Side-chain changes in a minibinder designed against HPr

The target was the bacterial phosphocarrier protein HPr: MRTAKATVADPVGFHLRAAGRIVKLAKTFASDVTVRFSGRSANAKSIMGLASLAADHGSVVELEVAGPDEVAATEALIHLIEVELAHNEKQEG

The starting design was a minibinder of 76 residues: NNEDMSPEEIIEFLERTYRKLVKQYKQEVEKVKKSGKKSKKAKKELIEILDELKEIMEKEFKKEMKEAKKALKKQQ

This is the structural model for those sequences.
């Protein structure tokens, strides 16, 4: 099992499109992915779950990743959450 | 804290979350339709992605609501 923290870069937080991108990426990995924030947790493969965390821009979420590809999954999800989501809003603006 | 929610609280939470996501879906579709920066093809592709997300979240909502209502019925 691998654990890591990620700071939410999306200016709106874990809204529908951000949650959808996270789910799409998480589903490409075999590992189970749990995201924790503010005493709540959610399956990263669930749009409803991620949105329910109400993680805003700048929130620090914790990833718990367990499976055969846990290292790759963790690294990809951190990069998406901290880097790629920051750029999506600007490019579509 | 991490207190477990009652079935009634879970149902209310699911309904509130789903309503919020449907509102976000509608807002995103309108934003795409009003975009002056995107081609007609790019807009169509983005709307298809949003529609897929809406279908996925609706399926999740129905499944989780069914489970929560089952738990409520068992409690009664």

The site lay mainly on helices of HPr, around L16 and R17 and around I47, M48, A51 and S52, with loop residues H15 and S46 alongside. The binder covered it with two helices. All structures and binding effects described here were computed, and none were measured. Each variant was built from the best design so far, called the current lead, and compared with it. Changes always refer to the binder, and target residues are labelled HPr.

The first variant, K38Y with L53V, was predicted to bind far worse. In helix 2, L53 had packed against HPr L16, G20 and I47, and the shorter valine no longer reached G20. Loop residue 38 lost its faint contact with the HPr C-terminus. The binder shifted, gaining some helix 2 packing but losing helix 1 contacts with HPr L16 and S52. A smaller side chain may have left the site underfilled, although L53V was not tested alone.

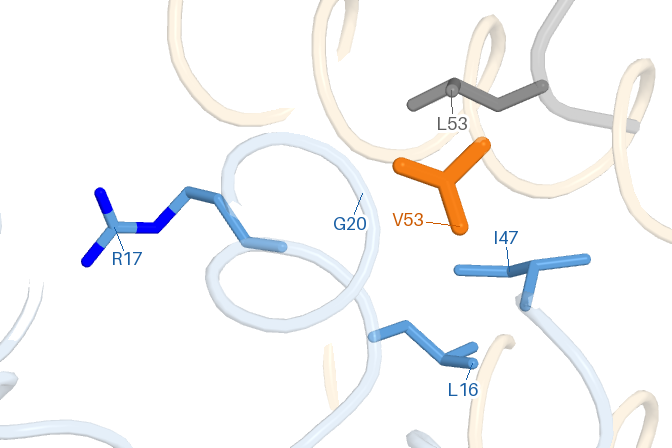
L53V is shown with HPr L16, R17, G20 and I47, with the old side chain in gray, the new one in orange and target residues in blue. These views use one predicted model apiece and draw its polar contacts as dashes; the text counts only contacts that most of the models share.

Combining F13L, L14I, E28P and E60Y was predicted to weaken binding greatly, and no reliable complex was obtained. In helix 2, E60 had hydrogen-bonded to HPr S46 and to the backbone of I47 and M48, an arrangement that tyrosine probably could not reproduce. In helix 1, proline removed the salt bridge from E28 to HPr R17 and may have distorted the backbone. F13 had rested on HPr S52, while L14 only grazed M48.

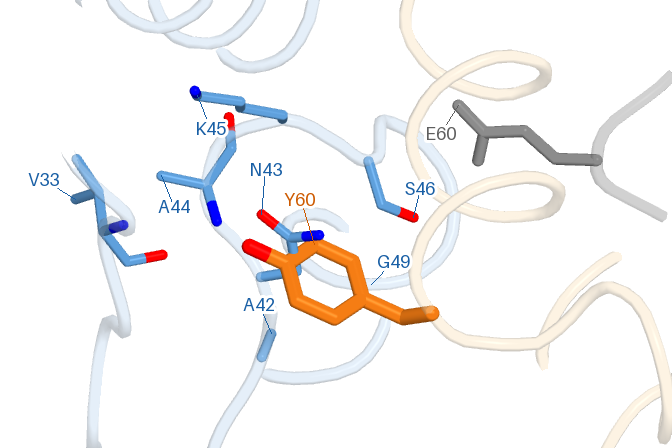
E60Y is shown on the earlier design's pose, near HPr K45, S46 and G49.

F13H with E60M was also predicted to bind far worse, leaving the binder's placement uncertain. Histidine put a more polar ring where F13 had met HPr S52. Methionine has roughly the reach of glutamate but lacks its carboxylate, which is well suited to accepting hydrogen bonds from backbone amides at the start of a helix. Losing that chemistry was a plausible cause.

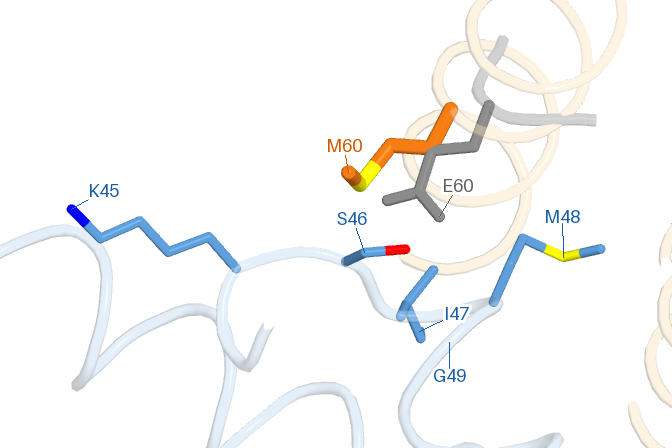
E60M is shown with HPr K45, S46, I47, M48 and G49.

A large loss of binding was predicted for L14I, Q24I, E28L and L46D together, with no dependable pose. In helix 1, Q24 had packed on HPr H15 and L16 and hydrogen-bonded to the L16 backbone, next to the E28 salt bridge. Isoleucine and leucine side chains could supply neither polar interaction. L14 and L46 had made only marginal contact, so their contributions were unclear.

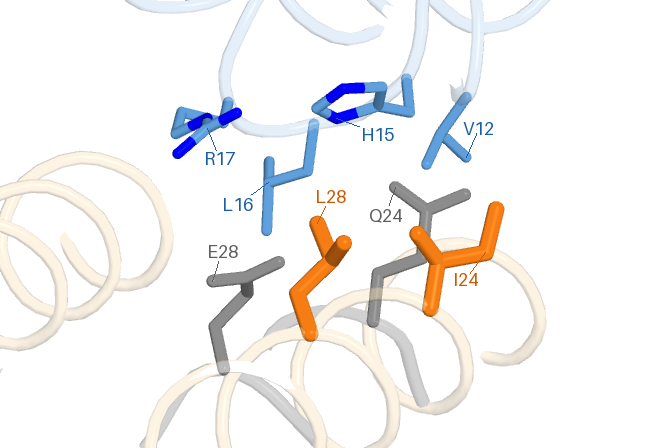
Q24I and E28L are shown with HPr V12, H15, L16 and R17.

Y18D with L50E was predicted to weaken binding sharply and gave no well-defined complex. Y18 in helix 1 had packed on HPr M48, and L50 in helix 2 on HPr R17. Although glutamate can pair with arginine, both changes replaced packing surface with charge. Aspartate beside the nonpolar methionine was likely to be especially costly.

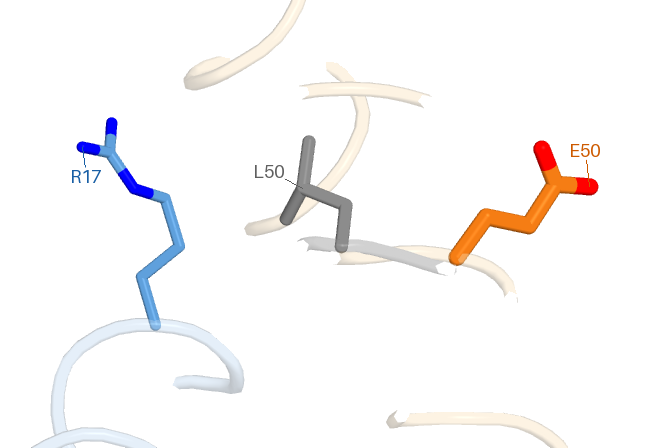
L50E is shown on the earlier design's pose with HPr R17.

The pair F13Y and Y18P was predicted to bind much worse, again without a reliable pose. Tyrosine added a hydroxyl to the ring that had lain against HPr S52. Proline removed the ring that had met HPr M48 and, lacking a backbone amide hydrogen, probably disrupted helix 1.

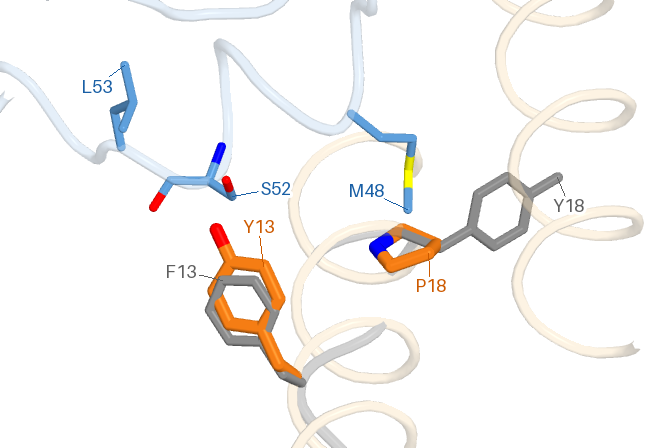
F13Y and Y18P are shown on the earlier design's pose with HPr M48, S52 and L53.

E28G, K38G, L53K and I56L together were predicted to weaken binding severely, and the binder could not be placed with confidence. L53K put a positive charge into nonpolar packing close to HPr R17 and R21, while E28G removed a countercharge for R17. Either could have contributed. I56L reshaped a helix 2 side chain that had touched HPr I47, and K38G affected only a peripheral contact.

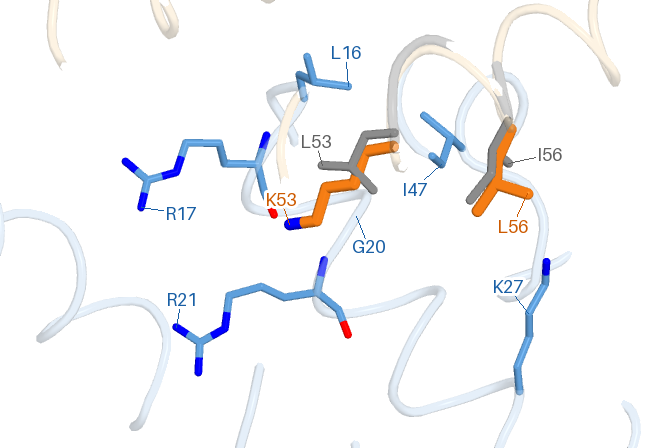
L53K and I56L are shown on the earlier design's pose with HPr L16, R17, G20, R21, K27 and I47.

For K37Y with E60T, the prediction was far worse binding and no settled pose. Loop residue K37 had made no consistent contact with HPr, which pointed to E60T as the likelier cause. Threonine can form hydrogen bonds, but it is uncharged and was probably too short to reach HPr S46 and the adjoining backbone.

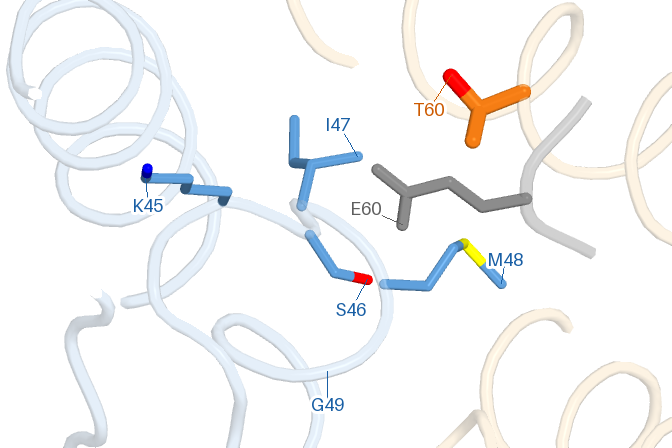
E60T is shown with HPr K45, S46, I47, M48 and G49.

L46Y with F61T, both in helix 2, was predicted to bind far worse and yielded no credible complex. L46 had only brushed HPr R17 and E92, whereas F61 had packed on HPr M48. The small, polar threonine may have left that methionine poorly covered.

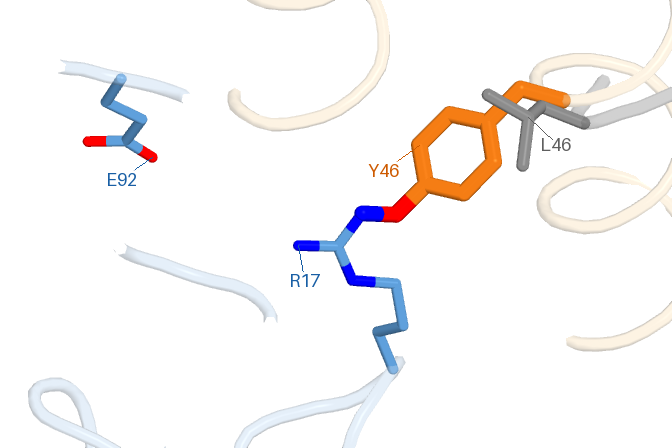
L46Y is shown with HPr R17 and E92.

L53F with M57A was predicted to strengthen binding. Where L53 had contacted HPr L16, G20 and I47, the phenylalanine spread across L16, R17, G20, R21 and K24. Glycine has no side chain, so G20 plausibly offered a hollow for the ring, bordered by the aliphatic parts of the basic residues. One turn along helix 2, M57 had made only glancing contacts, but A57 packed on HPr I47. Binder Y25 also gained contact with HPr L16. The larger and smaller side chains may have complemented each other, and both were carried forward in the new lead.

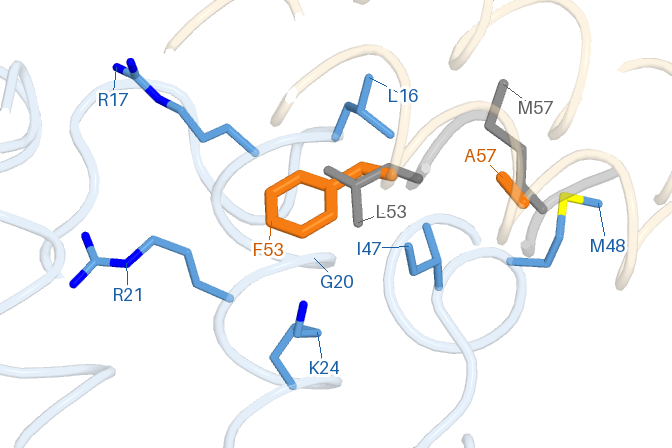
L53F and M57A are shown with HPr L16, R17, G20, R21, K24, I47 and M48.

L14M, E28Y, L50F and F61Q were together predicted to bind far worse than the current lead, with no trustworthy pose. In that lead, L14, E28 and L50 touched HPr only lightly, while F61 still packed on HPr M48. Replacing its ring with a polar glutamine was a possible cause, consistent with the F61T variant, though the other changes could not be excluded.

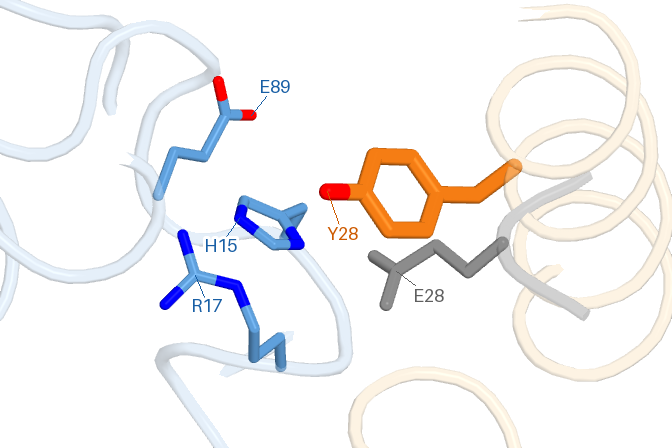
E28Y is shown with HPr H15, R17 and E89.

Q24S with A57I was predicted to weaken binding. Q24 had packed on HPr H15 and hydrogen-bonded to the L16 backbone, but the serine here only skimmed L16. I57 kept the contact with HPr I47, yet binder T17 lost HPr S52 and binder Y18 lost HPr M48. The bulkier, branched residue at 57 may have hindered the seating of helix 1.

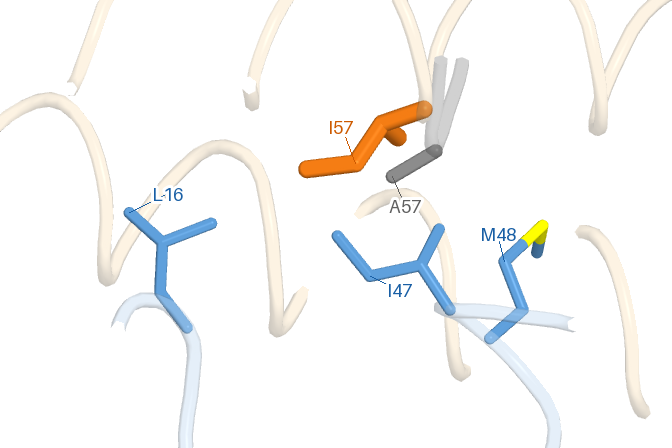
A57I is shown with HPr L16, I47 and M48.

N1S with Q24S was predicted to bind better. With A57 in place, S24 made the hydrogen bond to the HPr L16 backbone, although the packing on H15 was lost. At the binder's N-terminus, N1 had grazed HPr G39 and R40, and S1 grazed only G39. These contacts did not explain the gain, but the result suggested that A57I had been the liability in the preceding variant. Both serines passed into the current lead.

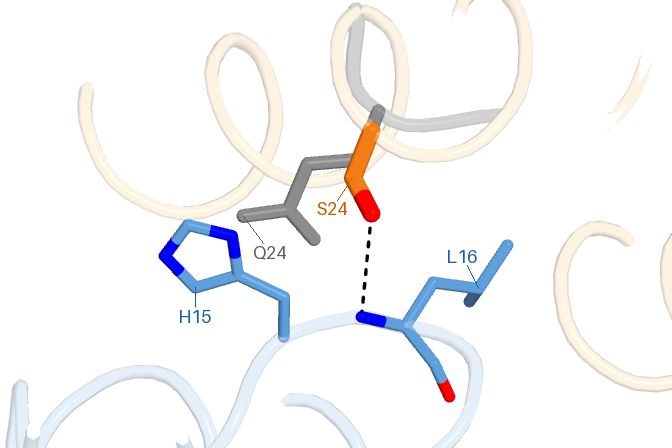
Q24S is shown with HPr H15 and L16.

T17D with F61Y was predicted to weaken binding greatly, leaving no reliable complex. In helix 1, T17 had packed against HPr M48, A51 and S52, a largely nonpolar surface with no positive charge to offset a buried aspartate. F61Y kept an aromatic ring at a position that had met HPr M48, so T17D seemed the more disruptive change.

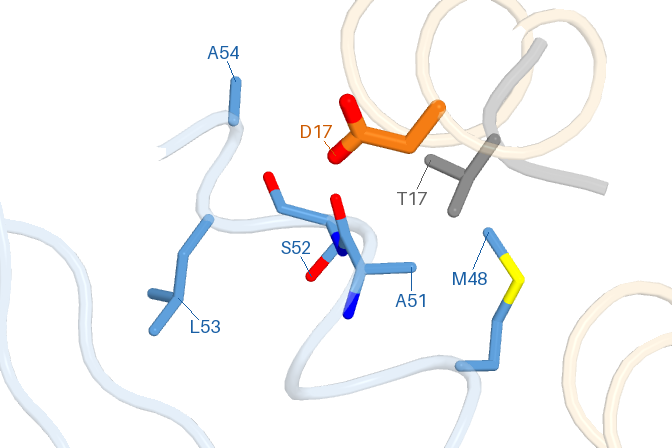
T17D is shown with HPr M48, A51, S52, L53 and A54.

The combination of F13L, Y18F, I49E and F61Y was predicted to strengthen binding. In helix 2, I49 had lacked a consistent partner, whereas E49 formed a salt bridge with HPr R21. L13 preserved the packing on HPr S52, and F18 and Y61 preserved that on M48. Binder L14 gained contact with M48 as binder L21 lost it, and binder L50 gained HPr R17. The salt bridge was an appealing explanation, but no change was isolated. All four were carried forward, and the tolerance of F13L and F61Y suggested that their partner changes had caused the earlier losses.

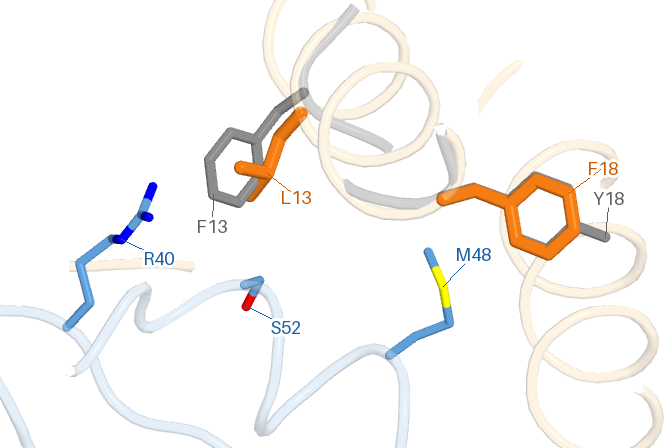
F13L and Y18F are shown with HPr R40, M48 and S52.

Y25F with L50F was predicted to leave binding about the same. Residue 25 in helix 1 packed on HPr L16 with or without its hydroxyl. F50 kept the leucine's contact with HPr R17 and added L16, but R17 lost its salt bridge to binder E28 and its packing with binder F53. The gains and losses may have cancelled, and the current lead was retained.

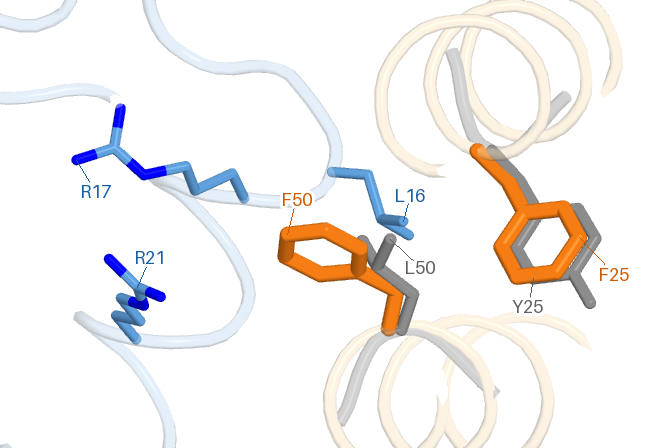
L50F and Y25F are shown with HPr L16, R17 and R21.

L21E, S39D, L46Y and A57G together were predicted to bind worse. In helix 1, L21 had packed on HPr L16 and A51. E21 kept A51 but traded the L16 packing for hydrogen bonds to HPr H15 and the L16 backbone. Y46 turned a faint contact into a hydrogen bond with HPr R17 and also touched N88, while loop residue 39 stayed off the interface. G57 largely gave up the packing on HPr I47. The binder also lost the S24 hydrogen bond, the E28 salt bridge and the L14 contact with HPr M48. The new polar contacts apparently did not repay these losses.

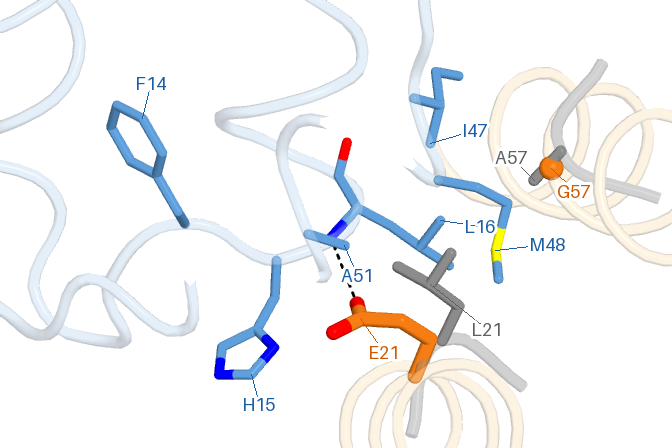
L21E and A57G are shown with HPr F14, H15, L16, I47, M48 and A51.

The best design overall carried N1S, F13L, Y18F, Q24S, I49E, L53F, M57A and F61Y. It was predicted to bind far better than the starting design, with a confidently modelled interface.

Its sequence was: SNEDMSPEEIIELLERTFRKLVKSYKQEVEKVKKSGKKSKKAKKELIEELDEFKEIAEKEYKKEMKEAKKALKKQQ

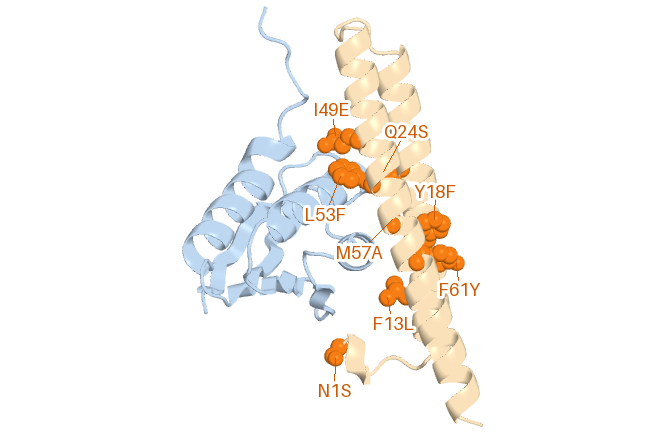
The final complex is shown with HPr in pale blue, the binder in pale orange and the side chains that differ from the start as orange spheres.

Because every variant combined changes, the preferences at single positions remained inferences. The predictions favored a nonpolar center, with phenylalanine at binder position 53 over HPr G20 and alanine at 57 against HPr I47. They favored aromatic rings at 18 and 61 around HPr M48, an uncharged threonine at 17, and leucine at 21 against HPr L16 and A51. Leucine sufficed at 13, and either tyrosine or phenylalanine at 25.

Around this center, the predictions favored glutamate at 60 for HPr S46 and the I47 and M48 backbone, and a hydrogen-bonding residue such as serine at 24 for the HPr L16 backbone. Binder glutamates at 28, 49 and 52 matched HPr R17, R21 and K24, although position 52 was never varied. They disfavored variants that replaced E60, put proline in helix 1, introduced charge at 17, 18, 21 or 53, shortened 53, removed the ring at 61, or exchanged A57 for isoleucine or glycine.